The target is a bacterial GATA-type domain-containing protein, possibly just one domain of it: MRRKPYTELGLSRVPCLRCGKPSTQQWQICSLGNKWAGVCTKCDVALNKLVLKFMRIKNQKQIIKAYAVLKGK

The starting binder is a nanobody, numbered sequentially along its chain: QVQLVESGGGSVQAGGSLRLSCAASGYFSSIVFFGWFRQAPGKEREGVAALITSTGRQYYADSVKGRFTVSLDNAKNTVYLQMNSLKPEDTALYYCAAVRISLSDDDPFELYVYWGQGTQVTVSA

Predicted complex (target, then binder):
């Protein structure tokens, strides 16, 4: 599968993979296939929360708060 | 459907280095992150490092931050854990995990976790 990176403007026209709202981030969703999808900020933050929770990384709330501010323009 | 094989474990003196590998095979779409875990005898399994494949973002346990580095070789579909400045307390069976999610408008993330069998790391004083 061919890689198709988006510009910021093009990305805003791509529905979020998870919720369908306009995307602000693009994820590589297949490491071998180089497949990309758009995601909105809320769903991107949700993935980071899930990863920290699954890994039981300490200071999760502080880390997520900083990440959400960075991504939440 | 995803199989993970760890390698690179062994015995090393304190202060030494090892690089663990986790080779993934099988159907591989939708893996959103890899995690390294470790478990010492009589202790709970603990998370060590994570790599979010979609963005390259990394997280580390405080006990290994600055000493361990997780990375991904997309061409080989292999995740690495570079372990430097090893200490006896790093002695453990190290596992990799690959995590796939199922996405839906109406549901929270559903996780599907694939585990390797583990590779032993022993650090002597």
């Amino acid at each position: 599968m061919r890689r198709k990176p988006y510009t910021e403007l093009g990305l805003s026209r791509v529905p979020c993979l998870r919720c369908g709202k306009p995307s602000t981030q693009q994820w590589q969703i297949c490491s071998l296939g180089n497949k990309w999808a758009g995601v909105c900020t809320k769903c991107d933050v949700a993935l980071n929360k899930l990863v920290l929770k699954f890994m039981r990384i300490k200071n999760q709330k502080q880390i997520i708060k900083a990440y959400a501010v960075l991504k939440g323009k | 459907q995803v199989q993970l094989v760890e390698s690179g474990g062994g015995s090393v003196q304190a202060g030494g280095s090892l690089r663990l590998s986790c080779a993934a095979s099988g159907y591989f779409s939708s893996i959103v992150f890899f995690g390294w875990f470790r478990q010492a005898p009589g202790k709970e399994r603990e998370g060590v490092a994570a790599l979010i494949t979609s963005t390259g973002r990394q997280y580390y346990a405080d006990s290994v931050k600055g000493r361990f580095t997780v990375s991904l070789d997309n061409a080989k579909n292999t995740v690495y854990l570079q372990m430097n400045s090893l200490k006896p307390e790093d002695t453990a069976l190290y596992y990799c995990a690959a995590v796939r999610i199922s996405l839906s408008d109406d549901d929270p993330f559903e996780l599907y976790v694939y585990w390797g069998q583990g590779t032993q790391v022993t650090v002597s004083a």

Nothing here is measured in a lab; all structures and binding effects are computational predictions.

## Mutant 1: S30R, T55I, D105Q

This variant shows sharply reduced predicted binding. Binder S30 has no steady contact to lose, T55 only grazes target W27 and D44, and D105 grazes target R18 and C19. The mutant cannot be placed reliably, and such faint contacts don't explain why. The starting design remains the current lead.

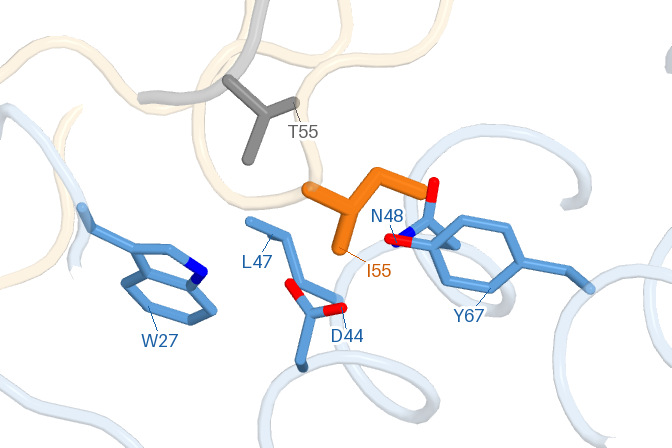
T55I laid onto the earlier pose near target W27 and D44, with the old side chain gray, the new one orange and target residues blue. Only one of the repeated predictions is pictured each time, with dashes for its possible hydrogen bonds; only those that persist from model to model count as bonds in the text.

## Mutant 2: I31K, S104E

With I31K and S104E, the binder is predicted to bind about as before. Binder position 31 makes no steady contact either way, and 104 trades a light touch on target R18 for one on S31. The pose shifts: binder S30 gains a hydrogen bond to target N34, while binder S54 loses its backbone bond to target Q28. Gains and losses may cancel, and neither mutation is kept.

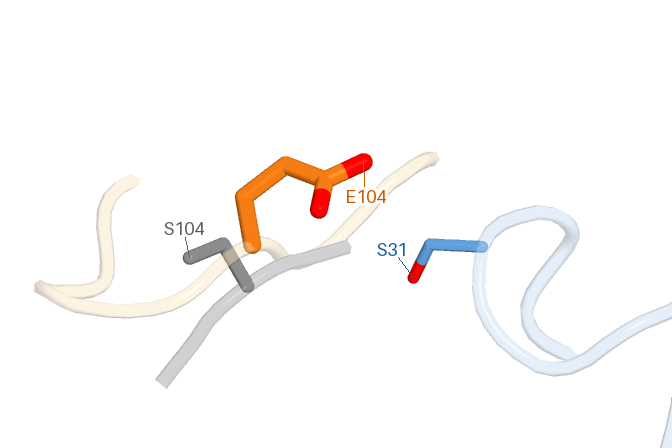
S104E beside target S31, with the old binder laid onto the new pose.

## Mutant 3: S54Y, F109L, L111F

Binding-wise, this variant is predicted to be badly impaired. In the current lead, binder S54 lies against target W27 and bonds to the Q28 backbone, F109 rests on target R18, A46, L47 and L50, and L111 meets target L50. Resizing all three may spoil the fit, but no dependable pose emerges to show how.

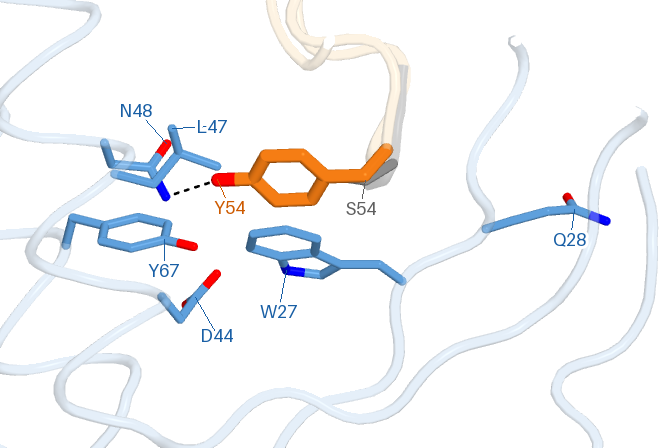
S54Y with target W27, Q28 and D44.

## Mutant 4: F33W, Y59R, V113P

Introduce these three and what you get is a steep decline in predicted binding, with no trustworthy pose. Binder F33 and V113 normally share target F54, while Y59 hydrogen-bonds to target N48 and covers V51, L52 and I63. A larger ring, a charge on a greasy surface and a backbone-constraining proline are all plausible culprits.

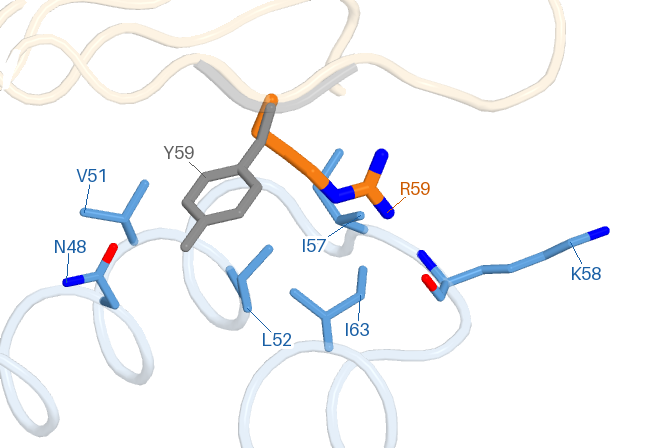
Y59R laid onto the earlier pose near target N48, V51, L52 and I63.

## Mutant 5: I31V, I101V

Introducing I31V and I101V is expected to raise binding. Neither isoleucine has a steady contact, but binder V31 reaches target W27 and L47, and V101 reaches target L47 and L50. Binder L103 also picks up target W27, though F33 loses target L50. The shorter side chains may let CDR1 and CDR3 settle onto this hydrophobic patch. This becomes the current lead.

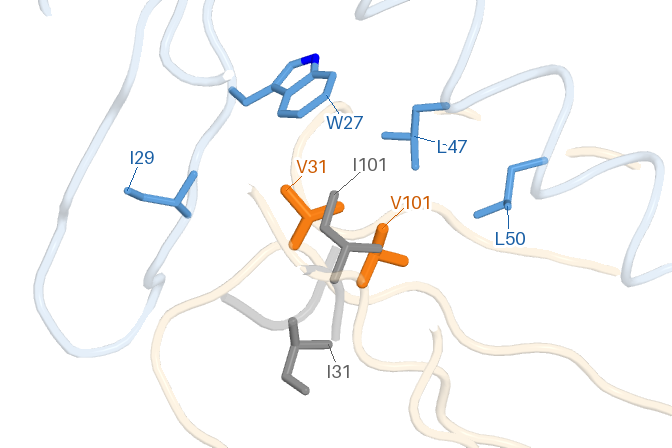
I31V and I101V with target W27, L47 and L50.

## Mutant 6: T55R, F109E

Here's my read on T55R with F109E: probably a large loss in predicted affinity. Binder T55 sits against target W27, and F109 against target R18, A46, L47 and L50. Glutamate could in principle pair with that arginine, but it is a poor partner for leucines. With no credible pose, I can't separate the two mutations.

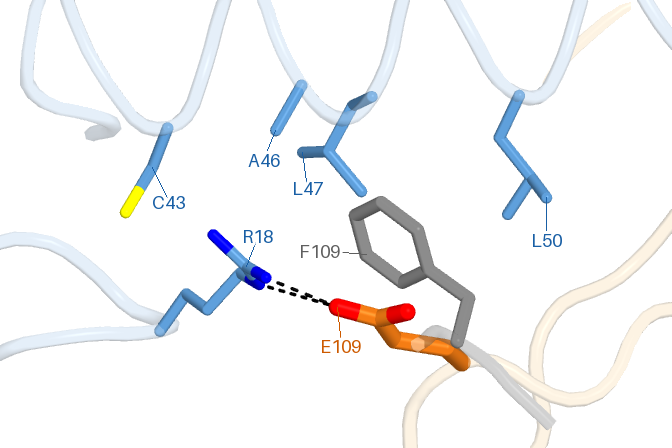
F109E with target R18, A46, L47 and L50.

## Mutant 7: S30N, T55S

This variant shows reduced binding in the model. Binder S30 has a backbone hydrogen bond to target I29, whereas N30 only brushes I29 and C30. S55, lacking threonine's methyl, lets go of target W27. Binder V31 also loses its hydrophobic contacts and S54 its backbone bond, which apparently outweighs a new salt bridge from binder E44 to target R56.

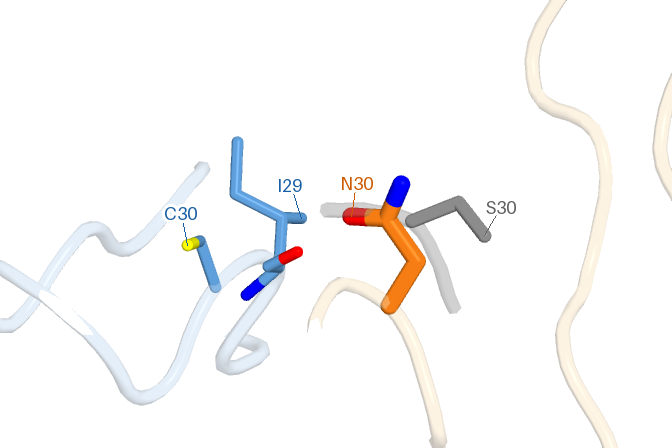
S30N with target I29 and C30.

## Mutant 8: R57F, V101N

With R57F and V101N, the binder is predicted to bind far less readily. In the current lead, binder R57 leans on target Y67 and V101 on target L47 and L50. A polar amide seems ill-suited to those leucines, but the mutant's placement is too uncertain to clear R57F.

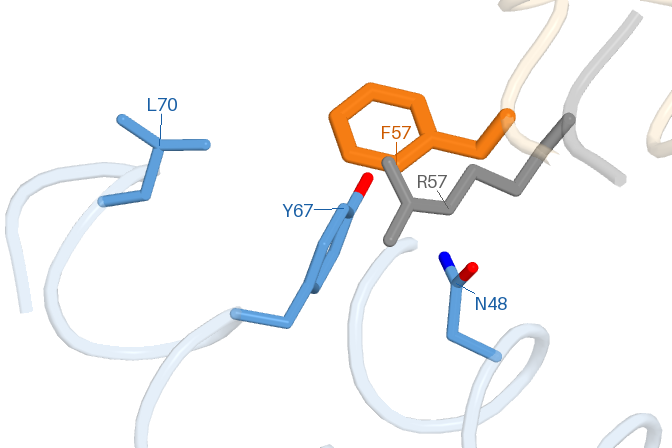
R57F with target N48, Y67 and L70.

## Mutant 9: D107G, P108E, L111N

Binding-wise, this variant is predicted to be improved. The salt bridge to target R18 passes from binder D107 to E108, while G107 hydrogen-bonds to R18 through its backbone. Binder N111 keeps target L50 but gives up F54.

The pose shifts too: binder S29, V32 and F33 gain target Q28, W27 and M55 respectively, while V31 loses its hydrophobic contacts and S30 its backbone bond. Adding glycine and removing proline may free CDR3 to fit better, though no single mutation can be credited. This is now the current lead.

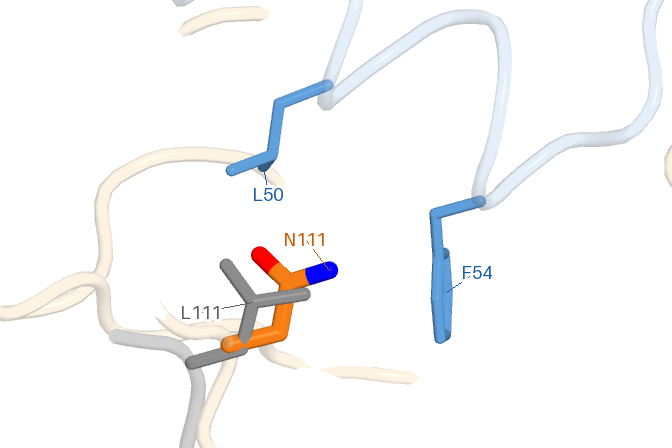
L111N with target L50 and F54, the old binder laid onto the new pose.

## Mutant 10: F28H, S30L

Introduce this pair and what you get is a major decline in predicted binding. Binder F28 only grazes target M1, but S30 now hydrogen-bonds to target N34, which a leucine side chain cannot do. That is only a possible cause, since the model finds no reliable pose.

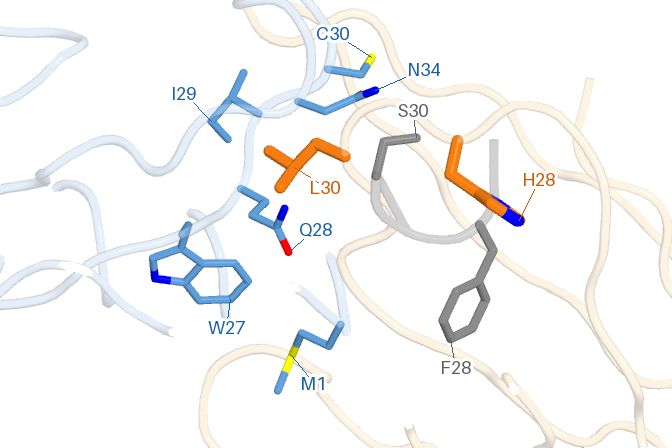
S30L and F28H laid onto the earlier pose near target M1 and N34.

## Mutant 11: F28P, S29A, T55Q

Introducing these is expected to lower binding. Binder P28 loses a faint touch on target M1, and A29 keeps the backbone bond to target Q28. Binder Q55 actually gains, lying against target Q25 and W27 and hydrogen-bonding to D44. The contacts don't explain the drop; proline may strain CDR1.

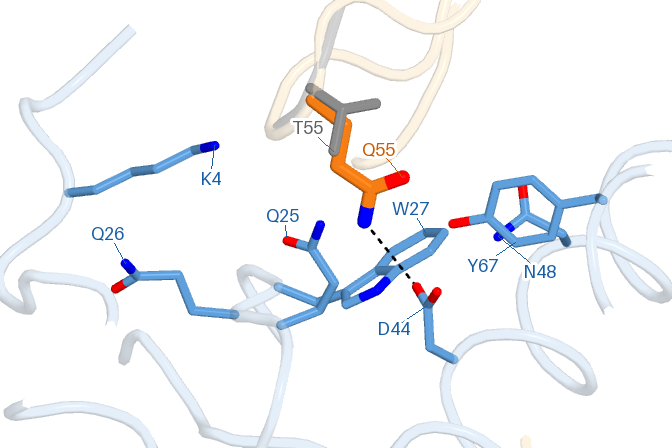
T55Q with target Q25, W27 and D44.

## Mutant 12: V32A, D106S

My read on V32A with D106S: probably a gain in predicted affinity. Binder A32 still meets target W27, position 106 has no steady contact before or after, and binder S54 gains a hydrogen bond to the target's Q26 backbone. A smaller residue at 32 may let CDR2 draw closer, though D106S could contribute. Both go into the current lead.

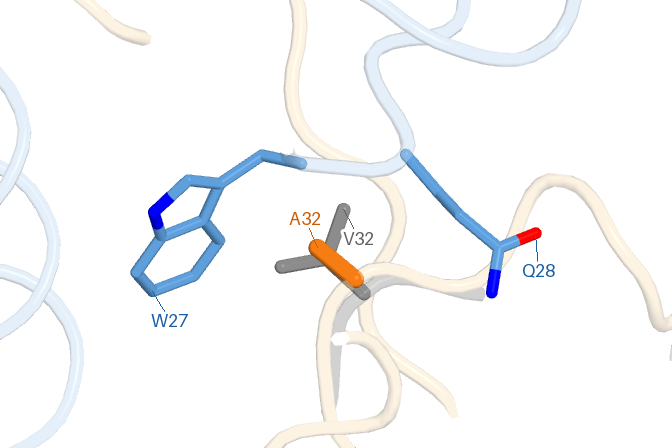
V32A with target W27 and Q28.

## Mutant 13: F34Y, T53I

This variant shows essentially unchanged predicted binding. Binder Y34 drops a marginal contact with target M1. Binder I53 keeps M1 but loses threonine's hydrogen bond to target Q28, which therefore seems dispensable. The current lead stays.

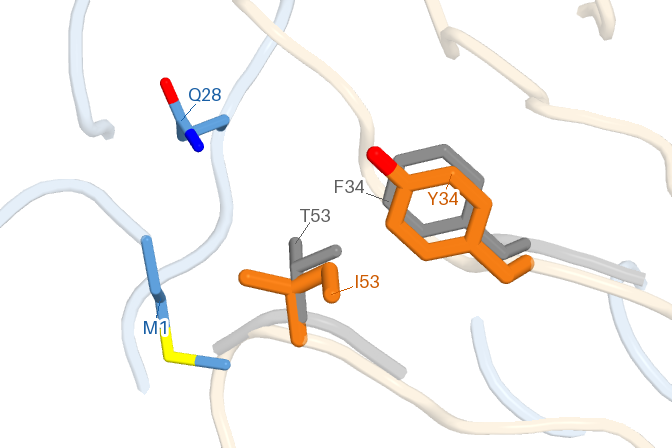
T53I and F34Y with target M1 and Q28.

## Mutant 14: S29E, S54E

With S29E and S54E, the binder is modelled to bind much as before. Binder E29 leaves target R2 and Q28 for a salt bridge with K35. Binder E54 gives up target K4 and W36, but hydrogen-bonds to Q26 and lies against W27. CDR3 loses hold of target S31. It looks like an even trade, and neither mutation is kept.

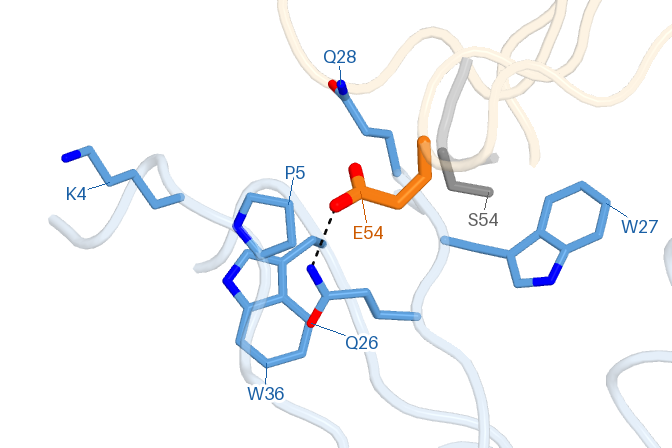
S54E with target K4, Q26, W27 and W36.

## Mutant 15: S29Y, L103E

Binding-wise, this variant is predicted to be impaired. Binder Y29 swaps target R2 and the backbone bond to Q28 for contact with N34. Binder E103 still meets target L17 and R18, but forms no salt bridge and loses the backbone bond to S31. Mutant 14 tolerates similar losses, perhaps because it makes new polar contacts.

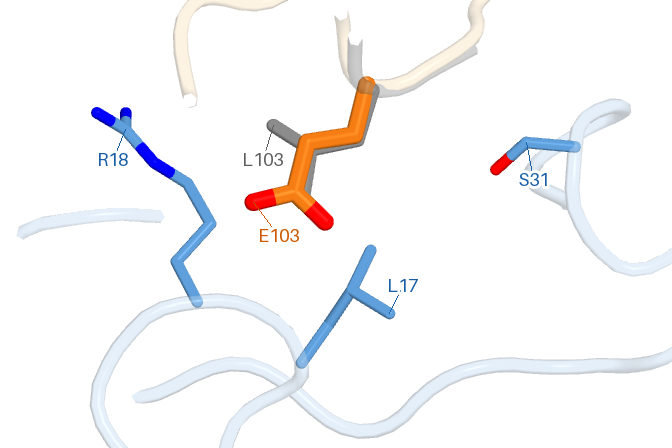
L103E with target L17, R18 and S31.

## Mutant 16: S30D, I52Y

Introduce these two and what you get is a large decline in computed binding. Binder D30 sits more firmly on target C30, and Y52 keeps target W27 and V51 while adding a hydrogen bond to N48. Elsewhere, binder V101 gains target L50, but T55, Y59 and S102 lose target Q25, V51 and S31 respectively. The bulky ring may displace its neighbours, or the new charge may be unwelcome.

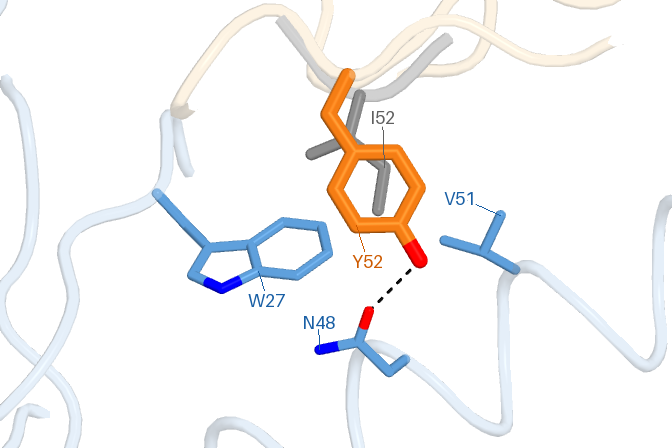
I52Y with target W27, N48 and V51.

## Mutant 17: F28Y, F33V, F109Y

Introducing these is expected to lower binding greatly. Binder F33 spans target L50, V51, F54 and M55, whereas V33 reaches only V51. Binder Y28 loses target M1, while Y109 keeps target R18 and L47 and adds C43. Binder S102 also loses target S31. The lost hydrophobic cover at 33 is my main suspect, though it isn't tested alone.

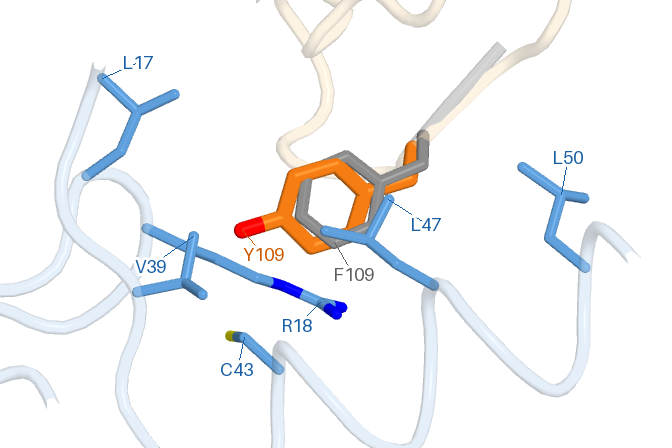
F109Y with target R18, C43 and L47.

## Mutant 18: F28T, T53V

Here's my read on F28T with T53V: probably no real difference in predicted affinity. Both binder positions lose target M1, and V53 merely brushes target Q28 where threonine hydrogen-bonds to it. These contacts seem peripheral, and the current lead stays.

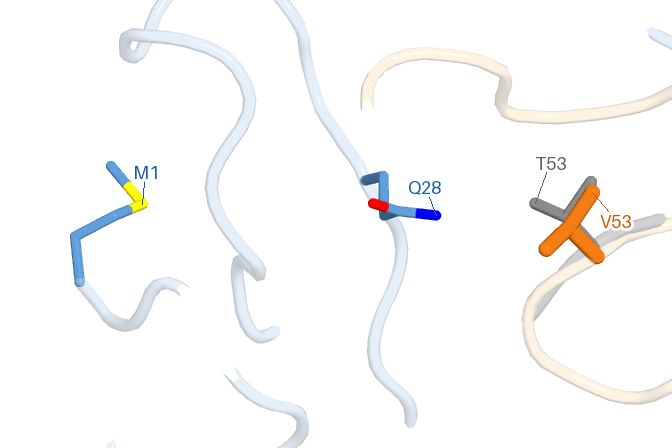
T53V with target M1 and Q28.

## What the predictions favor

The best design is mutant 12, carrying I31V, V32A, I101V, D106S, D107G, P108E and L111N. It has a confidently modelled interface and is predicted to bind far better than the start: QVQLVESGGGSVQAGGSLRLSCAASGYFSSVAFFGWFRQAPGKEREGVAALITSTGRQYYADSVKGRFTVSLDNAKNTVYLQMNSLKPEDTALYYCAAVRVSLSDSGEFENYVYWGQGTQVTVSA

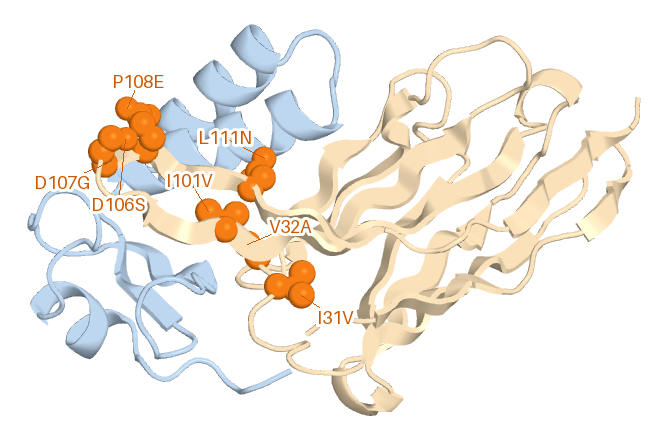
The whole final complex, target pale blue and binder pale orange, with side chains that differ from the start as orange spheres.

The predictions favor broad hydrophobic cover of the target's helical face, from L47 to M55. Binder F33, F37, I52, Y59, V99, F109, V113 and W115 supply it, with Y59 also hydrogen-bonding to target N48. Aromatics suit 33, 59 and 109, and compact aliphatic residues suit 52.

Around the target's Q26 to S31 stretch, they favor small side chains and backbone hydrogen bonds. Binder S29 and V31 bond to target Q28, S54 to Q26, V101 to C30 and L103 to S31, while A32 rests on W27. A flexible CDR3 seems to suit target R18, which binder G107 holds through its backbone. Binder positions 28, 34 and 53 tolerate some change.

Avoid adding charge against the hydrophobic face, and be wary of replacing binder F33, F109, S30 or T55. Every mutant touching one of those four is predicted to bind less well, although each carries other mutations too.